# A nanobody against a bacterial VOC family protein

A tyrosine stands out in this site on a bacterial VOC family protein: both CDR1 and CDR2 of the starting nanobody gather around its ring, while CDR3 lies across a nearby tryptophan. All structures and binding effects described here are computed, not measured.

Target sequence: MSEQDSGTPTPPPPGAIVWHDLTVPDADGVADFYRAVCGWSSEPVAMDGYNDHAMTRADGEVIGGVCHARGVNADLPPTWLVYVQVADLRASLDEVRARGGEVLREPHSLGSYGEMAVIRDPAGAALALMGPPRDDG

Starting nanobody: QVQLVESGGGLVQAGGSLRLSCAASRSISRFLIMGWYRQAPGKQRELVADISNYGRTLYADSVKGRFTIARDNAKNTAYLQMNSLKPEDTAVYYCNALDQATMSGDLWGQGTQVTVSS

Structure prediction before any mutation:
């Protein structure tokens, strides 16, 4: 094998911030807001009968998503969620519960990529946690 | 808007092989997952295989050991190598991707027919 397999990224290390997005009831209006306020552009992402928005900088770099609060995400707080990679999602959720936090959304599978959950810390701030795929295949 | 285009389907004898390709109109590095589902007439669409952006794979039990999924970010393409094909593999095969931008949205190709004759 050459020095490494080019084009195949390595998994993010535990503790890394790997994404950020916003989930709100009216993502179209809020995307317009951020286009005007931050100078962002947006690219539609087709959903079933509506569009979510990939928000981009003027240079074309995608910075995050502005998404409609529908389905399993309907009750998420309307705040920019930071996504943090953890080594063991279930262990992290146990720590959340033990230390006065709350699990807002139980683990949801993202296939071979992994799984994610949404929490609230004891101060009321929301955060998303990403974990590796469950070891059950 | 991003599009996925499948190719490589067709008619093949039982025991034969096919390779499906799924070309994306943009960089696939943003896709956390690419994969294939299949749907035979009168049946529900089922997962065949998927692959994450860093190479971890999942396979349906019915295809393990016979099918191999891969992705090539430089070519913006995912591949499904299908060996030891059986008549029950006959279906329309749909490419699928999970776009990081929405974390929940699915992007689908139009499908390619695979027919395995005995």
């Amino acid at each position: 094998m050459s020095e490494q397999d080019s084009g195949t990224p390595t998994p993010p290390p535990p503790g890394a911030i790997v994404w950020h997005d916003l989930t709100v009831p009216d993502a179209d209006g809020v995307a317009d807001f951020y286009r005007a306020v931050c100078g962002w552009s947006s690219e539609p992402v087709a959903m079933d009968g509506y569009n979510d928005h990939a928000m981009t900088r003027a240079d074309g770099e995608v910075i995050g998503g502005v998404c409609h609060a529908r389905g399993v995400n309907a009750d998420l707080p309307p705040t920019w969620l930071v996504y943090v990679q953890v080594a063991d999602l279930r262990a992290s959720l146990d720590e959340v519960r033990a230390r006065g936090g709350e699990v807002l959304r139980e683990p949801h599978s993202l296939g071979s990529y992994g799984e994610m959950a949404v929490i609230r810390d004891p101060a009321g701030a929301a955060l998303a946690l990403m974990g590796p795929p469950r070891d059950d295949g | 808007q991003v599009q996925l285009v499948e190719s490589g389907g067709g008619l093949v004898q039982a025991g034969g092989s096919l390779r499906l390709s799924c070309a994306a109109s943009r960089s696939i590095s943003r896709f956390l997952i690419m994969g294939w589902y299949r749907q035979a007439p009168g049946k529900q669409r089922e997962l065949v295989a998927d692959i994450s952006n860093y190479g971890r794979t999942l396979y349906a039990d019915s295809v393990k050991g016979r099918f191999t999924i891969a992705r090539d970010n430089a070519k913006n393409t995912a591949y499904l190598q299908m060996n030891s094909l059986k008549p029950e593999d006959t279906a329309v095969y749909y490419c699928n991707a999970l776009d990081q931008a929405t974390m929940s949205g699915d992007l689908w190709g139009q499908g390619t027919q695979v027919t395995v004759s005995s």

Numbering runs sequentially along each chain, not by an antibody scheme. Every substitution is in the nanobody, and each mutant is compared with the baseline, the best design so far.

## The CDR2 face and the flanks of CDR3

D50K+S52K replaces two residues that hydrogen-bond to target S112, with S52 also resting against target Y113. The mutant underperforms badly in silico and has no reliable pose. Two long, positive side chains probably fit poorly where short polar ones sat.

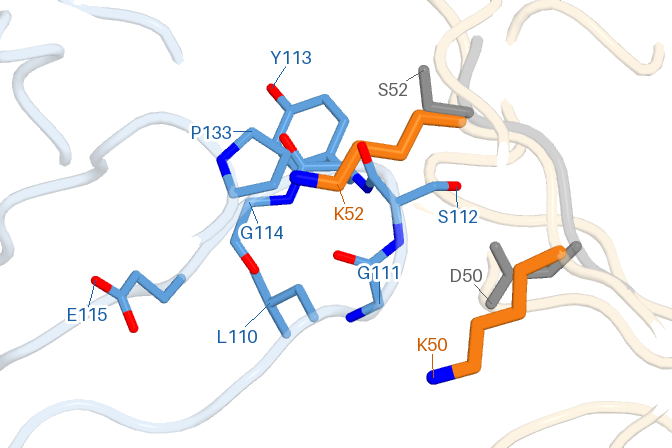
D50K+S52K laid onto the baseline pose near target S112 and Y113, with old side chains gray, new ones orange and target residues blue. Here and below, any dashes link polar atoms that lie close in one sampled model; the text goes by what most predictions agree on, which may be fewer bonds.

G105K adds a side chain where glycine grazes target M47. The modelled interaction is essentially unchanged. Lysine lies against M47 without evident benefit, so glycine stays.

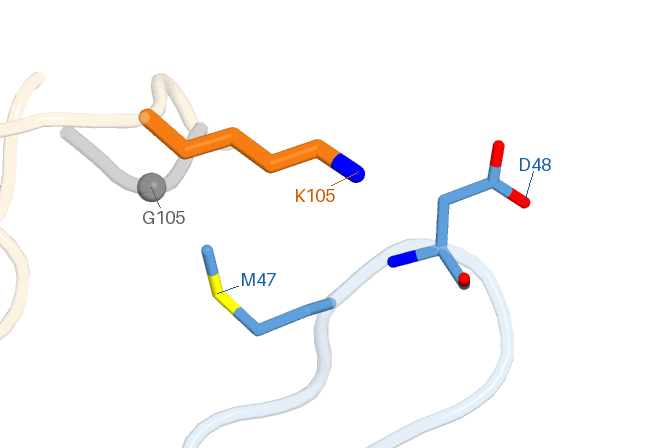
G105K beside target M47 and D48.

S52Q+D99A lengthens the serine next to target S112 and Y113 and trims an aspartate that brushes target V45. It is far inferior by the score. No dependable pose emerges; crowding around S112 is plausible, but either substitution could be responsible.

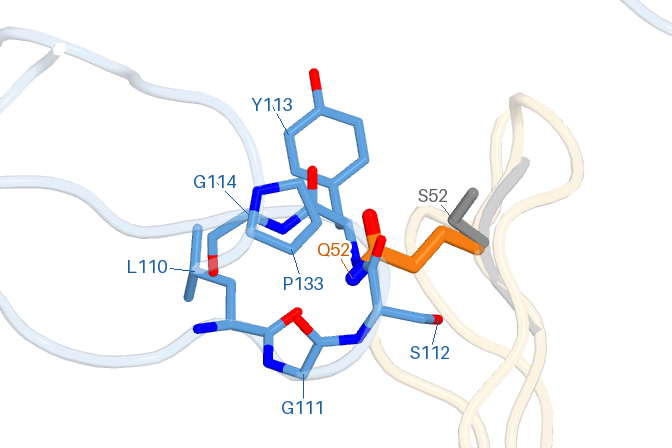
S52Q laid onto the baseline pose near target S112 and Y113.

L32F+G105I enlarges both the leucine against target Y113 and the glycine near target M47. The modelled interaction gets much weaker. The nanobody cannot be placed with confidence, leaving excess bulk as only a possible cause.

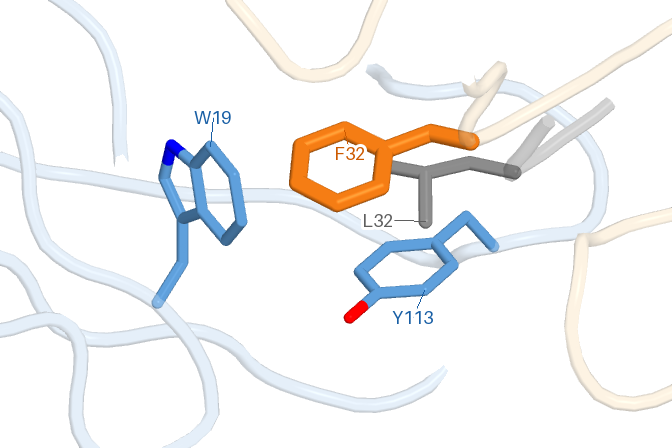
L32F with target W19 and Y113.

Y54K+A101G removes a ring lying along target P9 to P12 and Y113, plus a methyl group touching target A54. In silico, the pair underperforms by a wide margin. Its pose is uncertain, though aromatic rings suit proline surfaces and both changes may sacrifice packing.

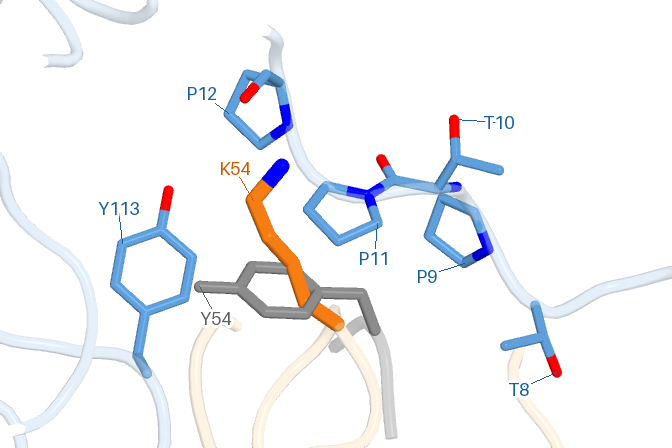
Y54K laid onto the baseline pose beside target T8 to P12 and Y113.

S52N+L98V alters the serine at target S112 and Y113 and shortens the leucine against target L110. The result is inferior by the score, with no trustworthy pose. Like lysine and glutamine, asparagine may be too large at position 52, although none is tested alone.

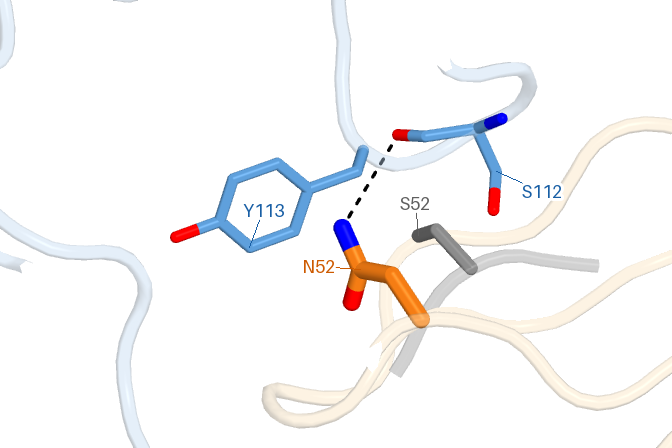
S52N next to target S112 and Y113.

## CDR1 at the L110 to Y113 segment

I33L moves the branch point of a side chain touching target L110, G111 and Y113. This mutant outperforms the baseline in silico and replaces it. Leucine contacts target G111 and S112, while binder L58 stops packing against them. Since hydrophobicity hardly changes, shape is the likely advantage.

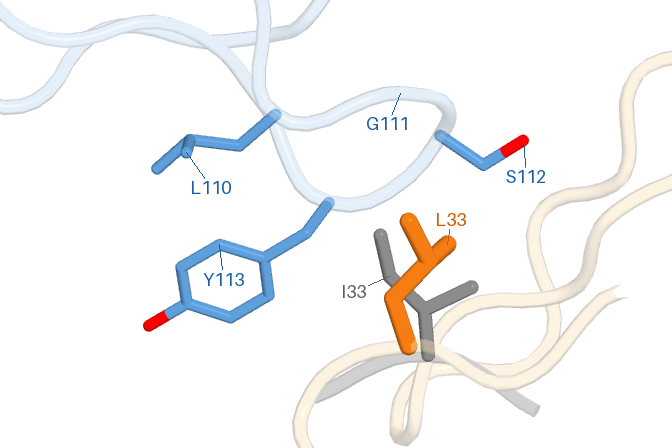
I33L against target L110, G111, S112 and Y113.

## CDR3 between W19 and M47

Q100E+S104Q changes a glutamine that lies against target W19 and bonds to it through its backbone, along with a serine skimming target M47. The modelled interaction gets weaker. E100 keeps the packing but loses the hydrogen bond, Q104 bonds to target N73, and binder Q1 leaves target A46. A negative charge beside W19 may be the cost.

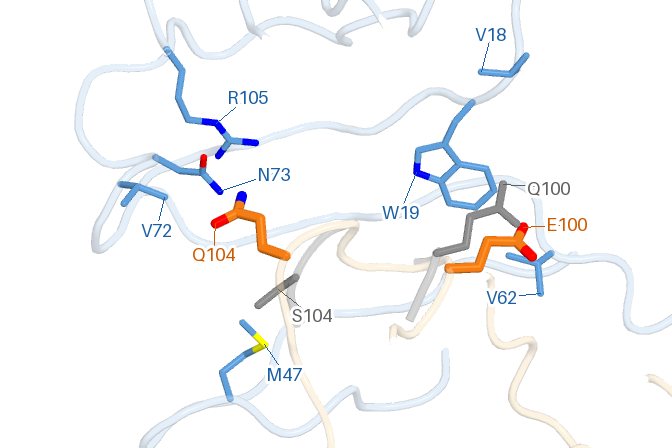
Q100E+S104Q among target V18, W19, M47 and N73.

S104Q+D106F replaces two residues that only graze target M47. It is superior by the score, and both join I33L in the baseline. Q104 hydrogen-bonds to target Y83 and R105, and through its backbone to N73, while F106 makes scant contact with target M47 and D48. Binder Q1 gains contacts with target E43, P44 and N51, although binder M103 loses target M130. Glutamine's longer reach is a reasonable explanation, but removing the aspartate could also matter.

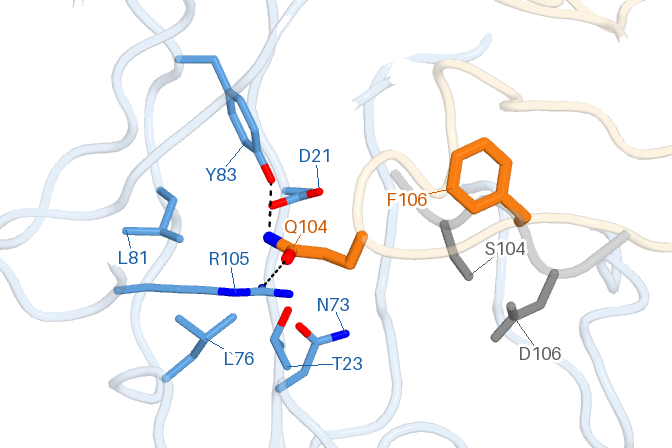
S104Q+D106F with target N73, Y83 and R105.

## CDR1 at Y113 and E43

L32Y puts an aromatic ring in place of the leucine against target Y113. The mutant underperforms in silico. Tyrosine still meets Y113, and some packing is gained elsewhere, but hydrogen bonds from binder V2 to target A46 and from binder Q100 to target V18 disappear. The ring may shift the whole nanobody.

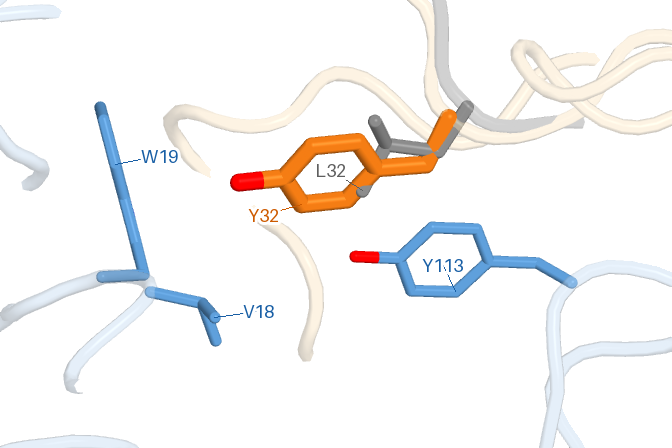
L32Y near target V18, W19 and Y113.

L32I swaps the same leucine on target Y113 for its isomer. Again the modelled interaction weakens. The Y113 contact survives and CDR2 gains contacts, but binder Q1 and V2 lose some with target E43 to V45. Together with L32Y, this suggests that leucine's particular shape helps seat distant parts of the interface.

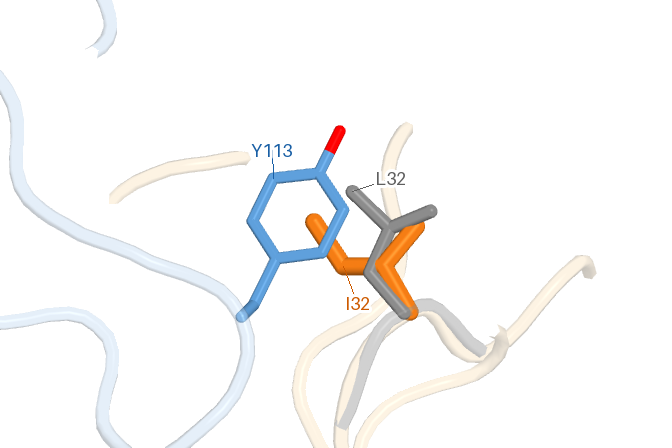
L32I against target Y113.

R26N removes an arginine that packs against target E43 and forms a salt bridge with it. By the score, this is inferior. Asparagine hydrogen-bonds to E43, but a short neutral amide probably cannot replace the charge pairing.

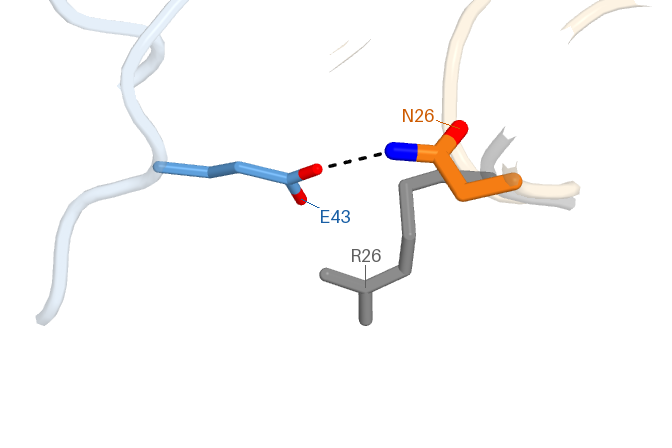
R26N facing target E43.

## Around S112 and along the CDR3 surface

L58N+Q100E changes a leucine whose backbone bonds to target S112 and the glutamine bonded to target V18 and W19. It underperforms the baseline in silico. The S112 and W19 contacts persist, and binder Q104 gains bonds to target D21 and T23, but the V18 bond is lost and binder T102 leaves target M47. Glutamate cannot donate a hydrogen bond to a backbone carbonyl, which may matter, though neither Q100E mutant isolates it.

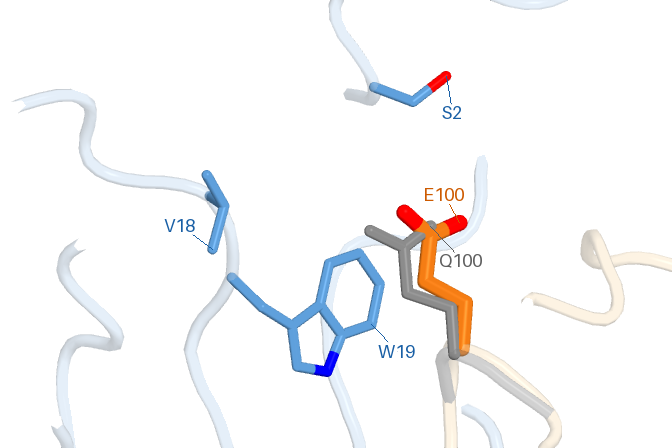
Q100E beside target V18 and W19.

F106R puts a charge where phenylalanine lightly touches target M47 and D48. The score is about level, and phenylalanine stays. Arginine reaches the backbone of target S109 without a net gain, suggesting a tolerant position.

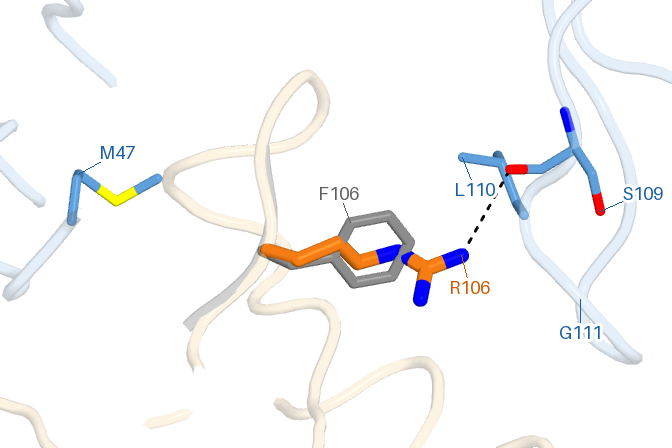
F106R with target M47 and S109 to G111.

L32F+T102N changes the leucine on target Y113 and a threonine nestled among target V45, M47, D52 and C67. The modelled interaction becomes far weaker. F32 still touches Y113; N102 bonds to D52 and touches C67 but gives up V45 and M47. Binder Q1 and V2 also lose contacts, despite gains in CDR1 and CDR2. Altered seating and lost nonpolar packing may both contribute.

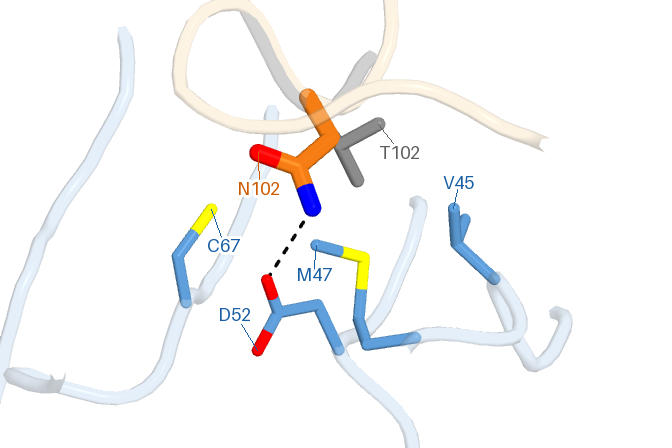
T102N among target V45, M47, D52 and C67.

D50G+G105P deletes a side chain hydrogen-bonded to target S112 and places proline at the glycine near target M47. This mutant is greatly inferior by the score and yields no credible pose. Either the missing bond or a constrained CDR3 backbone could explain it.

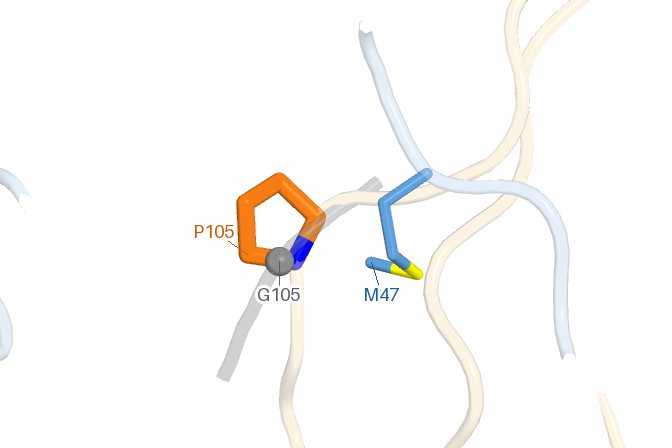
G105P laid onto the baseline pose near target M47.

## The whole interface

The best design carries I33L+S104Q+D106F. It far outperforms the starting nanobody in silico, and its interface is predicted with moderate confidence.

Final nanobody: QVQLVESGGGLVQAGGSLRLSCAASRSISRFLLMGWYRQAPGKQRELVADISNYGRTLYADSVKGRFTIARDNAKNTAYLQMNSLKPEDTAVYYCNALDQATMQGFLWGQGTQVTVSS

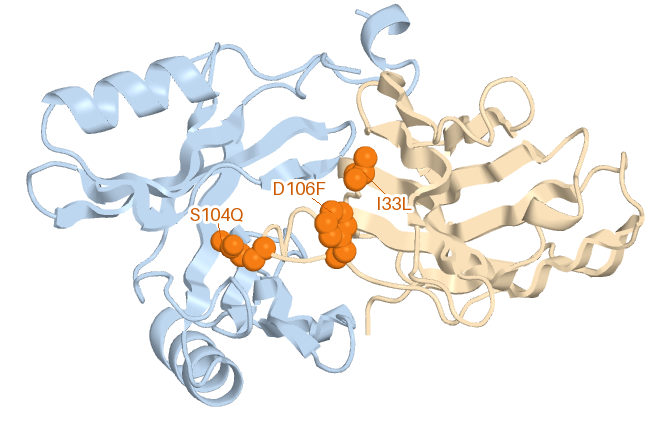
The final complex, with the target pale blue, the nanobody pale orange and the I33L+S104Q+D106F side chains as orange spheres.

Around target S112 and Y113, the predictions favor leucine at binder positions 32 and 33, where even isoleucine is inferior. They also favor arginine at 26, opposite target E43. Single substitutions support these choices.

The other preferences rest on paired changes and are less certain. In CDR2, the predictions favor short polar D50 and S52 at target S112, with aromatic Y54 along the target's prolines. In CDR3, they favor neutral Q100 at target V18 and W19, compact T102 by target V45 and M47, and Q104 reaching target Y83 and R105. Binder L98, A101 and M103 supply nonpolar packing, though M103 is never varied.

Lysine at binder position 105 and arginine at 106 appear tolerated. The changes to avoid, on these predictions, are rings at 32, larger residues at 52, glutamate at 100 and the loss of D50 or Y54.